Biochemist: Our target is a pyrin domain-containing protein from Pomacentridae, the damselfishes, and the sequence may be only one domain of it. Pyrin domains are small helical modules best known for pairing with one another in inflammasome signalling. The binder is a nanobody, numbered sequentially along the chain rather than by an antibody scheme.
Target sequence: MTTPKEILLRTLEELGKEEFDKFKWYLNQEGVLEDFKSIPKSRLEDANRVNTVDQMVQINGTTNAIKVTEKVLMKMNKIELVRKISRTIKECTGK
Starting nanobody: QVQLVESGGGLVQAGGSLRLSCAASGRTTSIAAFGWFRQAPGKEREFVAVVQYKTGSTDYAHSVKGRFTISRDNAKNTVYLQMNSLKPEDTAVYYCAVLTENEDGFFDEYWGQGTQVTVSS

The two are predicted to dock like this:
């Protein structure tokens, strides 16, 4: 059974270097994440994809990590990734 | 719940143009993005274009950049796909989709039934 952290990791692995850097930039922004704590730049600037998933879950919890990932990917126009993560999460939480 | 109806498909010669429309109805206040997808016989459904509802930001599949233009009319909850310089490879059933943001902050997707586009050589 695939865990939420594994789903998030696979999602970030679909991003190239430049896209991943932009994703991390969004995680640091205020206001976009009203009910989600922004992640300090010091925790992100050298983080790889595994570290980033761990930071998202540690700081905000699994459910909010999923929500922010979908929201950020929408802002980046990564619609196929949003659809993929949404379907995968529904399959896992429905089990 | 969002219902989608596509129109504007048909038969056109290579090099020609078509404009697809898709009207959304129902619970449309939560729409975050409109999208166009297509599925050729024997192939998987593939992304064509997306437009964000609020900002109007767009993106396209590489294969259609410069030839296709997505646009929207938020007052009518309608999205359009202007398809120019059509090639036989563009032959497919074209689907309209929307992504909605629900109250829990997750996204749901809704699909139209599709409209056939056939490009003859």
């Amino acid at each position: 059974m695939t865990t939420p952290k594994e789903i998030l990791l696979r999602t970030l692995e679909e991003l190239g270097k430049e896209e991943f850097d932009k994703f991390k930039w969004y995680l640091n922004q205020e206001g976009v994440l009203e009910d989600f704590k922004s992640i300090p730049k010091s925790r992100l600037e050298d983080a790889n994809r595994v570290n980033t998933v761990d930071q998202m879950v540690q700081i905000n919890g699994t459910t909010n990590a999923i929500k922010v990932t979908e929201k950020v990917l929408m802002k980046m126009n990564k619609i196929e990734l949003v659809r993929k993560i949404s379907r995968t999460i529904k399959e896992c939480t429905g089990k | 719940q969002v219902q989608l109806v596509e129109s504007g498909g048909g038969l056109v010669q290579a090099g020609g143009s078509l404009r697809l429309s898709c009207a959304a109805s129902g619970r449309t206040t939560s729409i975050a993005a409109f999208g166009w997808f297509r599925q050729a016989p024997g192939k998987e459904r593939e992304f064509v274009a997306v437009v964000q509802y609020k900002t109007g930001s767009t993106d396209y599949a590489h294969s259609v950049k410069g030839r296709f233009t997505i646009s929207r009319d938020n007052a009518k909850n309608t999205v359009y796909l202007q398809m120019n310089s059509l090639k036989p490879e563009d032959t497919a059933v074209y689907y309209c989709a929307v992504l909605t943001e629900n109250e829990d902050g997750f996204f749901d997707e809704y699909w139209g039934q599709g409209t056939q586009v056939t490009v003859s050589s």
Which part of the target does the nanobody sit on?

Structural biologist: A mostly helical patch running from Thr63 to Ile89 of the target, with Asn77 in a loop. It mixes greasy side chains (Ile66, Met74, Ile79, Val82) with charged ones (Lys67, Glu70, Lys71, Arg83). In the starting model, the nanobody's CDR3 covers much of it through Leu99, Glu101, Phe106, Phe107 and Glu109, while CDR2 works around Asn77 and Ile79. Everything we discuss, poses and effects alike, comes from a structure prediction model's view of the interface; no experiment has confirmed any of it, and whether any of these designs really binds is unknown.

Biochemist: Start with L99K in CDR3. In the parent, Leu99 packs against the target's Val82. Is the interaction likely to be reinforced by a lysine?

Structural biologist: No, the model expects it to be badly undermined, so the parent stands. Lys99 has no reliably predicted placement, so there are no new contacts to read. The likely problem is a positive charge where a greasy side chain had met Val82, with Arg83 close by.

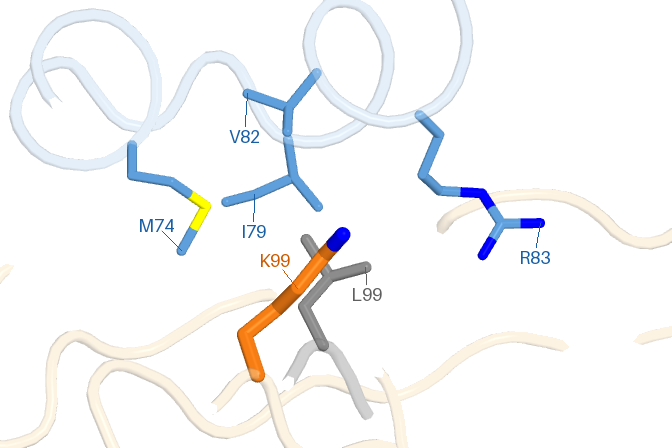
L99K, with the old side chain in gray, the new one in orange and the target's Met74, Ile79, Val82 and Arg83 in blue. Throughout, dashed lines are the polar contacts of just the one model drawn; the discussion ignores those that don't recur across predictions.

Biochemist: Next is F107G. Phe107 sits in CDR3 against the target's Glu70, Met74 and Val82, and its backbone hydrogen-bonds to Ser86. Does the glycine mutant represent an improvement in binding?

Structural biologist: No, it is a predicted regression, and the parent is kept. Gly107 only grazes Lys90. Contacts nearby go too: Asp104's backbone hydrogen bond to Lys67, Phe106's packing on Lys67 and Glu109's salt bridge with Arg87. Removing the whole aromatic side chain probably leaves the greasy part of the site uncovered.

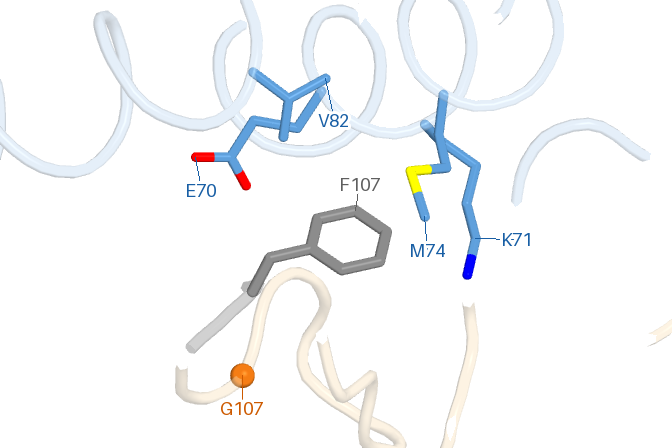
F107G beside the target's Glu70, Lys71, Met74 and Val82.

Biochemist: Now a double mutant, F107P with E109D. Phe107 has the contacts I just listed, and Glu109 forms salt bridges with the target's Arg83 and Arg87. How is the favourability of binding affected?

Structural biologist: It is predicted to go down, by a large margin, so neither change is carried forward. Neither new residue has a trustworthy position. Proline does lack the aromatic ring, which may contribute, but the two changes came together and the blame can't be divided.

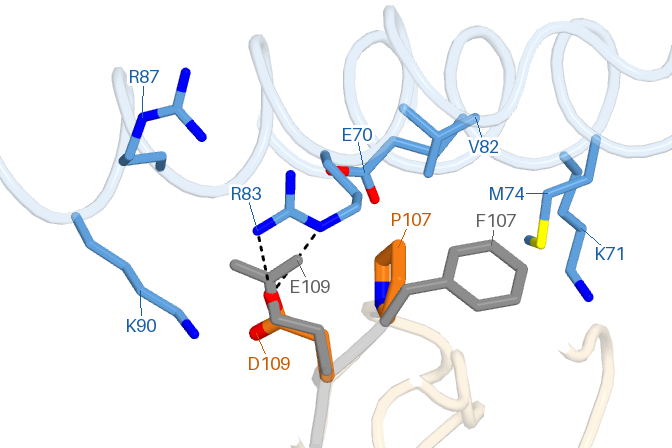
F107P and E109D, with the target's Glu70, Lys71, Met74, Val82, Arg83, Arg87 and Lys90.

Biochemist: Back to Leu99, which packs on Val82. Would L99I compromise the hold on the target?

Structural biologist: Unlikely; the predicted hold stays about the same, and so does the parent. Ile99 packs on Met74 and Ile79 instead, and Phe107 picks up Lys71. Isoleucine is as greasy as leucine and about as large, which probably explains the tie.

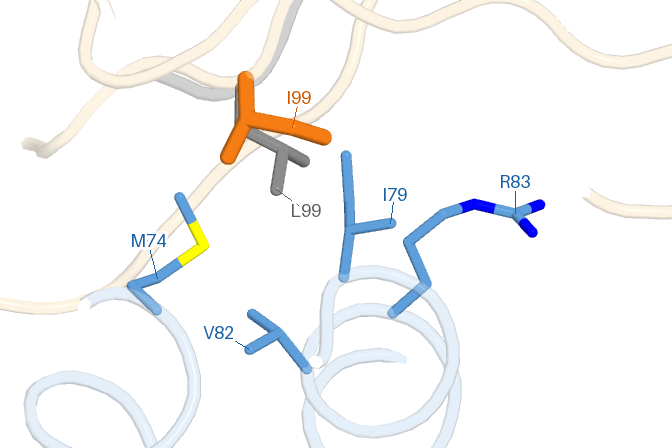
L99I near the target's Met74, Ile79, Val82 and Arg83.

Biochemist: In CDR2, Val50 packs on the target's Ile79. Does V50L gain or lose affinity compared with the parent?

Structural biologist: Neither; predicted affinity is conserved, and the parent is unchanged. Leu50 keeps Ile79 and adds Asn77. One more carbon in a greasy side chain seems to make little difference here.

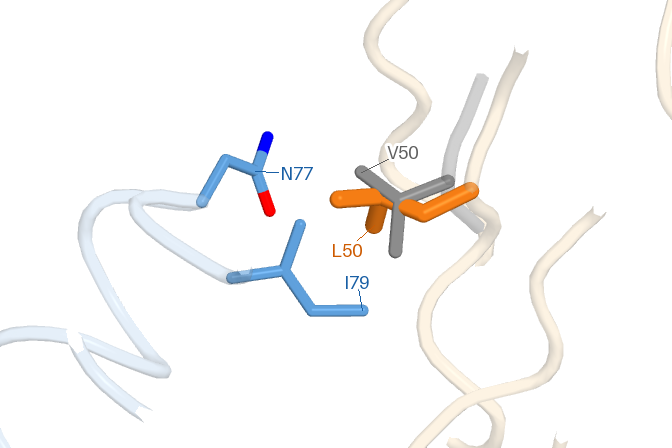
V50L against the target's Asn77 and Ile79.

Biochemist: What about A32G in CDR1? Ala32 makes only marginal contact with the target's Met74. How should the mutant be ranked?

Structural biologist: Level with the parent, by prediction, so the alanine stays. Gly32 has the same marginal contact with Met74. Only a methyl group is lost, and it was presumably doing little.

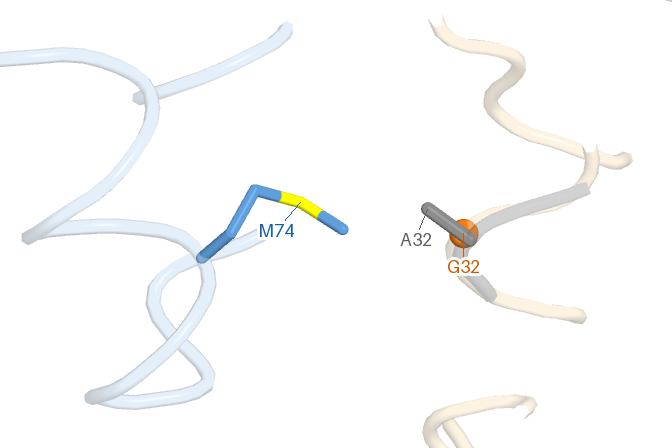
A32G and the target's Met74.

Biochemist: Val50 again, still on Ile79, but this time V50I. Is the interaction likely to be reinforced?

Structural biologist: No, it is likely left as is in the model, and the parent remains. Ile50 touches Asn77 as well as Ile79, just as leucine does. The position appears to accept any of these greasy side chains.

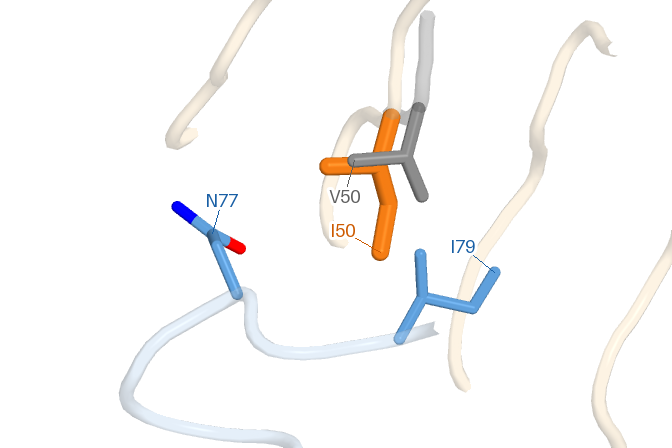
V50I against the target's Asn77 and Ile79.

Biochemist: T28I is in CDR1, where Thr28 has no steady contact with the target. Does this mutant represent an improvement?

Structural biologist: Yes, a predicted improvement, and T28I becomes part of the new parent. Yet Ile28 doesn't steadily touch the target either. The one change at the interface is that Leu99 now also packs on Arg83. The contacts don't really explain the gain.

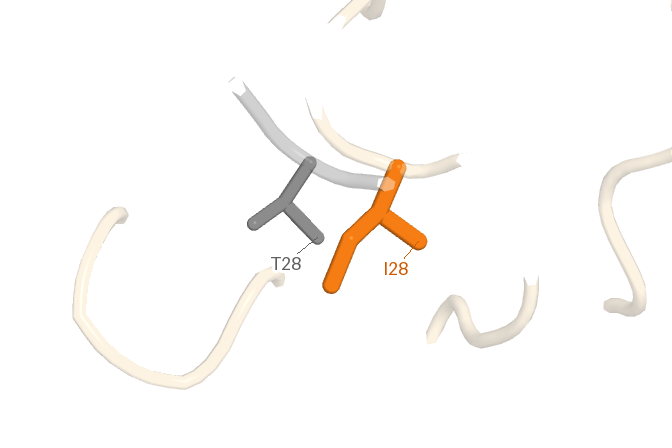
T28I, with no target residue close enough to be drawn.

Biochemist: With Ile28 in place, try F107Y. Phe107 packs on Glu70, Met74 and Val82, and its backbone now hydrogen-bonds to both Ser86 and Lys90. How does the favourability of binding change?

Structural biologist: It is predicted to go down, so phenylalanine stays. Tyr107 keeps the packing and the Ser86 bond but loses the one to Lys90. Elsewhere the picture is mixed: Ser57 and Asp59 gain Asn77 and Leu99 gains Met74, while Gln52 loses Ile79. That tally gives no clear reason for the drop.

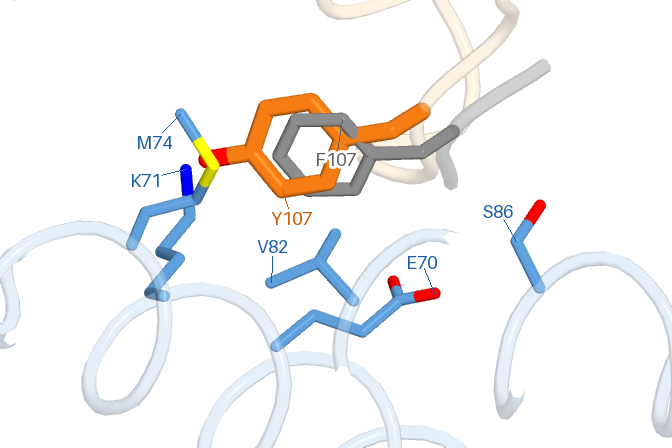
F107Y with the target's Glu70, Lys71, Met74, Val82 and Ser86.

Biochemist: Another double mutant: L99F with E109V. Leu99 packs on Val82 and Arg83, and Glu109 holds salt bridges with Arg83 and Arg87. Would this pair compromise the hold?

Structural biologist: Unlikely; the hold is predicted to tighten, and both changes enter the parent. Phe99 reaches Met74, Ile79, Val82 and Arg83, while Val109 has only a slight contact with Arg83. Ala32 gains Met74, and Phe37 and Phe47 gain Ile79; Gln52 loses Ile79, and Thr58 loses a backbone hydrogen bond to Asn77. The broader greasy contact may outweigh the lost salt bridges, but the pair alone can't say which change matters.

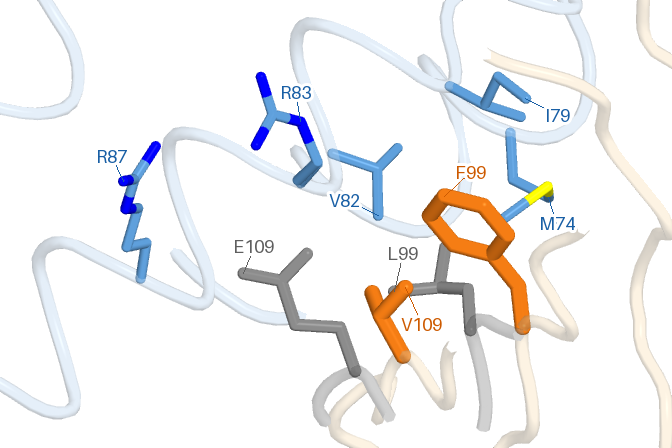
L99F and E109V, with the target's Met74, Ile79, Val82, Arg83 and Arg87.

Biochemist: Then F107Y deserves a second look in this new parent. Phe107 now packs on Glu70, Lys71, Met74 and Val82, with backbone hydrogen bonds to Glu70 and Ser86. Does tyrosine gain or lose affinity?

Structural biologist: Neither; affinity is predicted to hold steady, and the parent keeps its phenylalanine. Tyr107 reproduces every one of those contacts, in line with the tie. The cost of tyrosine seems to depend on the surrounding residues.

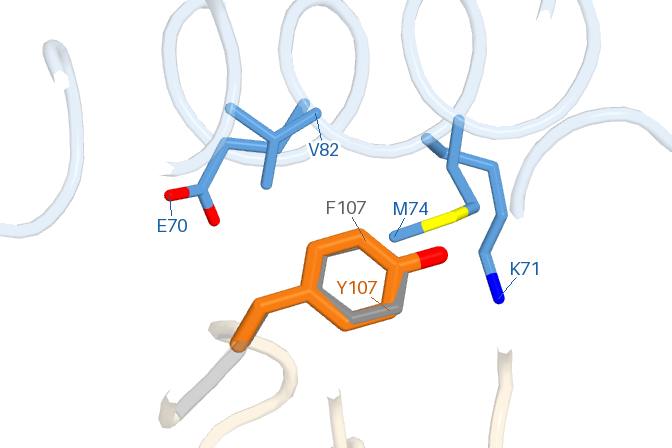
F107Y in the newer parent, with the target's Glu70, Lys71, Met74 and Val82.

Biochemist: In CDR2, Gln52 hydrogen-bonds through its side chain to the backbone of Met74 and Lys75, and also bonds to Asn77. Where does Q52W rank?

Structural biologist: Far below the parent in the predictions, so it is dropped. Trp52 packs on Met74 and Asn77, but the hydrogen bonds are gone. Ala32 also loses Met74, Phe37 loses Ile79 and Val50 loses Asn77. Tryptophan is probably too bulky here, and it can't replace glutamine's polar amide.

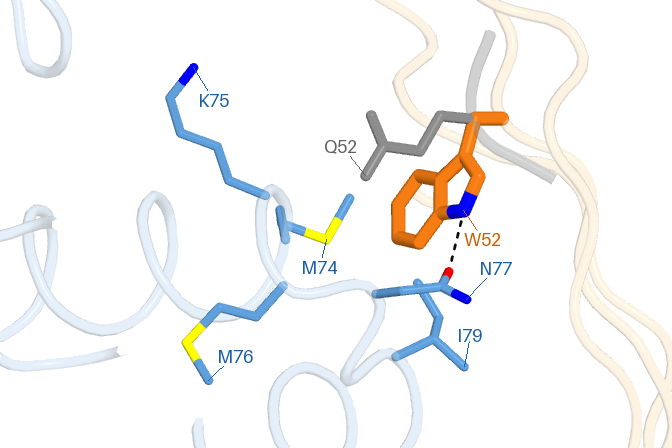
Q52W near the target's Met74, Lys75, Met76, Asn77 and Ile79.

Biochemist: F99L puts leucine back at 99 while Val109 stays. Phe99 packs on Met74, Ile79, Val82 and Arg83. Is the interaction reinforced?

Structural biologist: No, likely undermined according to the model, so Phe99 stays. Leu99 keeps Met74, Ile79 and Val82 but loses Arg83, and Ala32 loses Met74. The smaller side chain probably covers less of the target. This mutant isolates position 99: with Val109 present, phenylalanine is favored over leucine.

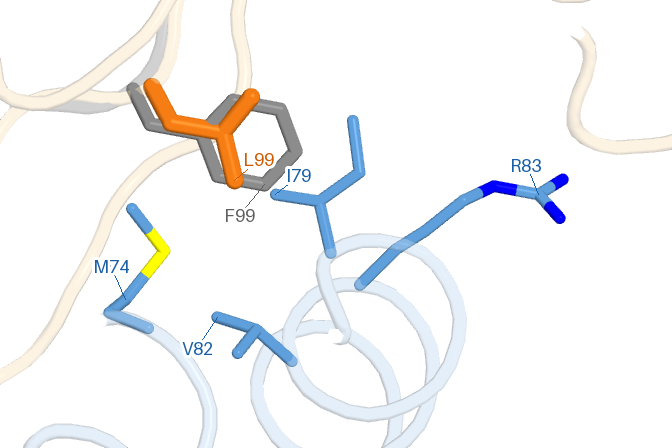
F99L with the target's Met74, Ile79, Val82 and Arg83.

Biochemist: Next, G105S together with F107W. Gly105 makes slight contact with Lys67 and Glu70, and Phe107 has the same broad contacts as before. Is this double mutant an improvement?

Structural biologist: No, a large predicted regression, and the parent stands. Ser105 packs on Lys67, and Trp107 keeps all of phenylalanine's contacts. The only listed loss is Phe37's packing on Arg83, which hardly accounts for so large a drop. Tryptophan's extra size is a possible cause, but the pair doesn't separate the two changes.

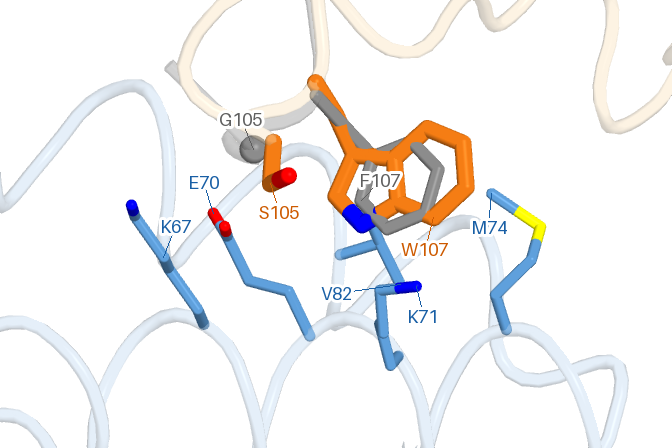
G105S and F107W, with the target's Lys67, Glu70, Lys71, Met74 and Val82.

Biochemist: And G105M alone, starting from that same slight contact with Lys67 and Glu70? What happens to the favourability?

Structural biologist: It is predicted to be unaffected, so glycine remains. Met105 packs on the target's Asp35 and Phe36, outside the main patch. That new contact seems to bring no net benefit.

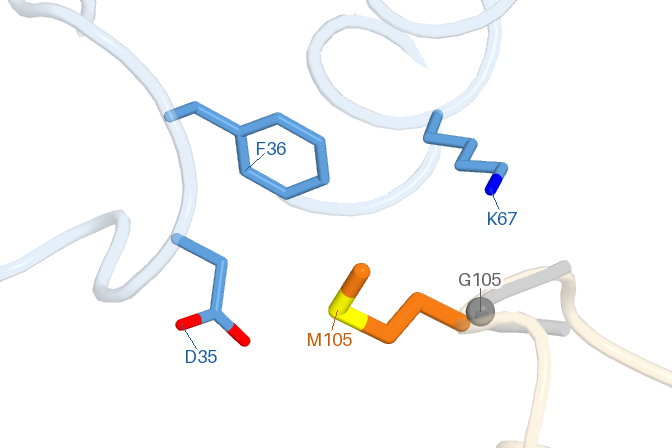
G105M with the target's Asp35, Phe36 and Lys67.

Biochemist: In CDR1, Ile31 has no steady contact with the target. Would I31D compromise the hold?

Structural biologist: Unlikely; the hold is predicted to tighten, and I31D joins the parent. Asp31 forms a salt bridge with Lys71, and Arg45 gains a backbone hydrogen bond to Arg83, though Ala32 loses Met74. Pairing a negative charge with the target's lysine is the likely reason.

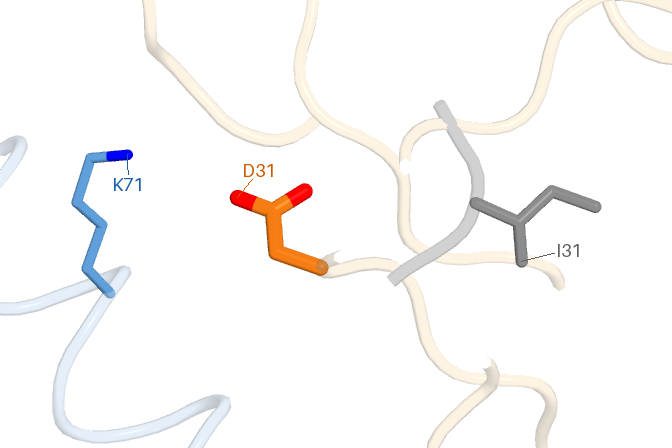
I31D and the target's Lys71, with the old binder laid onto the new pose.

Biochemist: A33Y is close by. Ala33 just grazes Met74 and Ile79. Does the tyrosine mutant gain or lose affinity?

Structural biologist: It loses affinity, by a large predicted margin, and is not kept. Tyr33 packs on Met74, but the Asp31 salt bridge with Lys71 disappears, as does Gln52's hydrogen bond to the backbone of Met74. A bulky ring probably disturbs its neighbours more than its own contact repays.

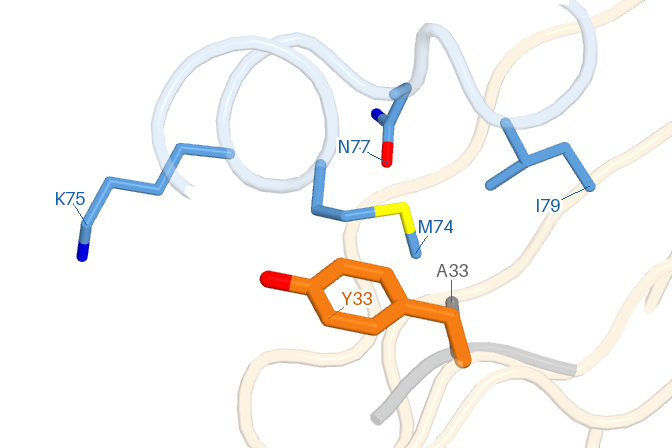
A33Y near the target's Met74, Lys75, Asn77 and Ile79.

Biochemist: Asp59, in CDR2, packs on Asn77. How does D59H rank?

Structural biologist: Level with the parent in the model, so aspartate stays. His59 packs on Asn77 as well, and keeping that contact probably explains the tie.

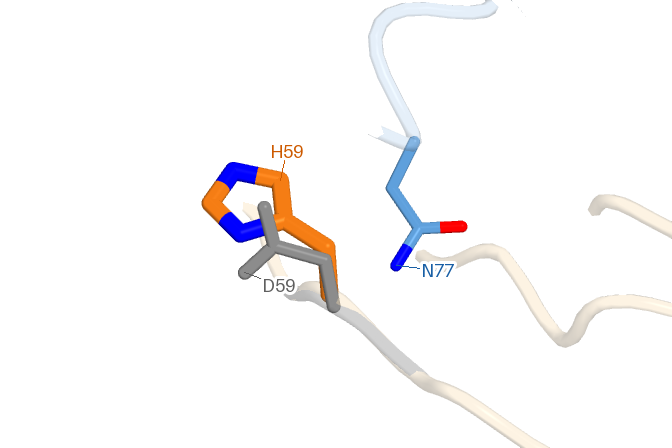
D59H and the target's Asn77.

Biochemist: Then A32W. Ala32 again has only a marginal contact with Met74. Is the interaction reinforced?

Structural biologist: No, likely undermined by the model's estimate, and the parent is kept. Trp32 finds no steady contact of its own, and Gln52 loses its hydrogen bond to the backbone of Lys75 and its packing on Asn77. The large side chain probably doesn't fit well here.

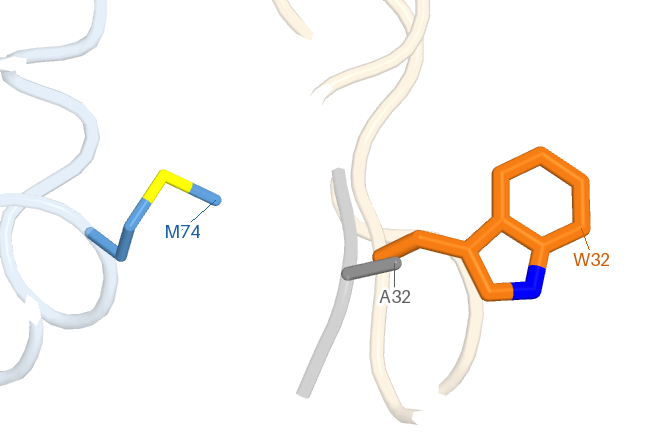
A32W and the target's Met74.

Biochemist: So which design comes out on top?

Structural biologist: The parent carrying T28I, I31D, L99F and E109V, which is predicted to bind far better than the starting nanobody.
Final nanobody: QVQLVESGGGLVQAGGSLRLSCAASGRITSDAAFGWFRQAPGKEREFVAVVQYKTGSTDYAHSVKGRFTISRDNAKNTVYLQMNSLKPEDTAVYYCAVFTENEDGFFDVYWGQGTQVTVSS

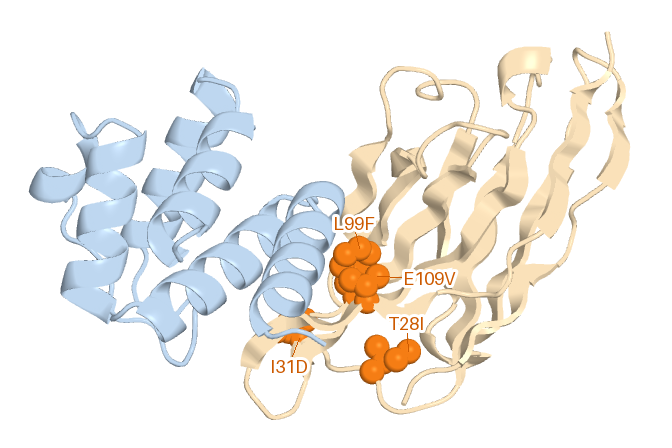
The whole final complex, with the target in pale blue, the binder in pale orange and the side chains that differ from the start as orange spheres.

Biochemist: What does this target want from a binder, then?

Structural biologist: The predictions favor a large, greasy side chain at 99, facing Met74, Ile79, Val82 and Arg83: phenylalanine beats leucine, isoleucine matches leucine, and lysine does badly. At 107 they favor an aromatic, with phenylalanine the safest choice. Glycine costs binding, tyrosine costs it in one parent but not another, and proline and tryptophan were seen only in poor double mutants.

Around Asn77, position 52 wants glutamine's polar side chain, whereas 50 accepts valine, leucine or isoleucine, and 59 accepts aspartate or histidine. In CDR1, an acid at 31 suits Lys71, while 32 and 33 should stay small, since bulk there appears to disturb Gln52.

Biochemist: And what remains open?

Structural biologist: Isoleucine at 28 is favored without a visible reason. Valine at 109 is acceptable alongside Phe99, but its own share of the gain is unknown. Position 105 tolerates methionine without rewarding it. Glu101, which pairs with Lys71, and Phe106, which packs on Ile66, Lys67 and Ile89, look important in the final model, but neither was varied, so keeping them is only a sensible default.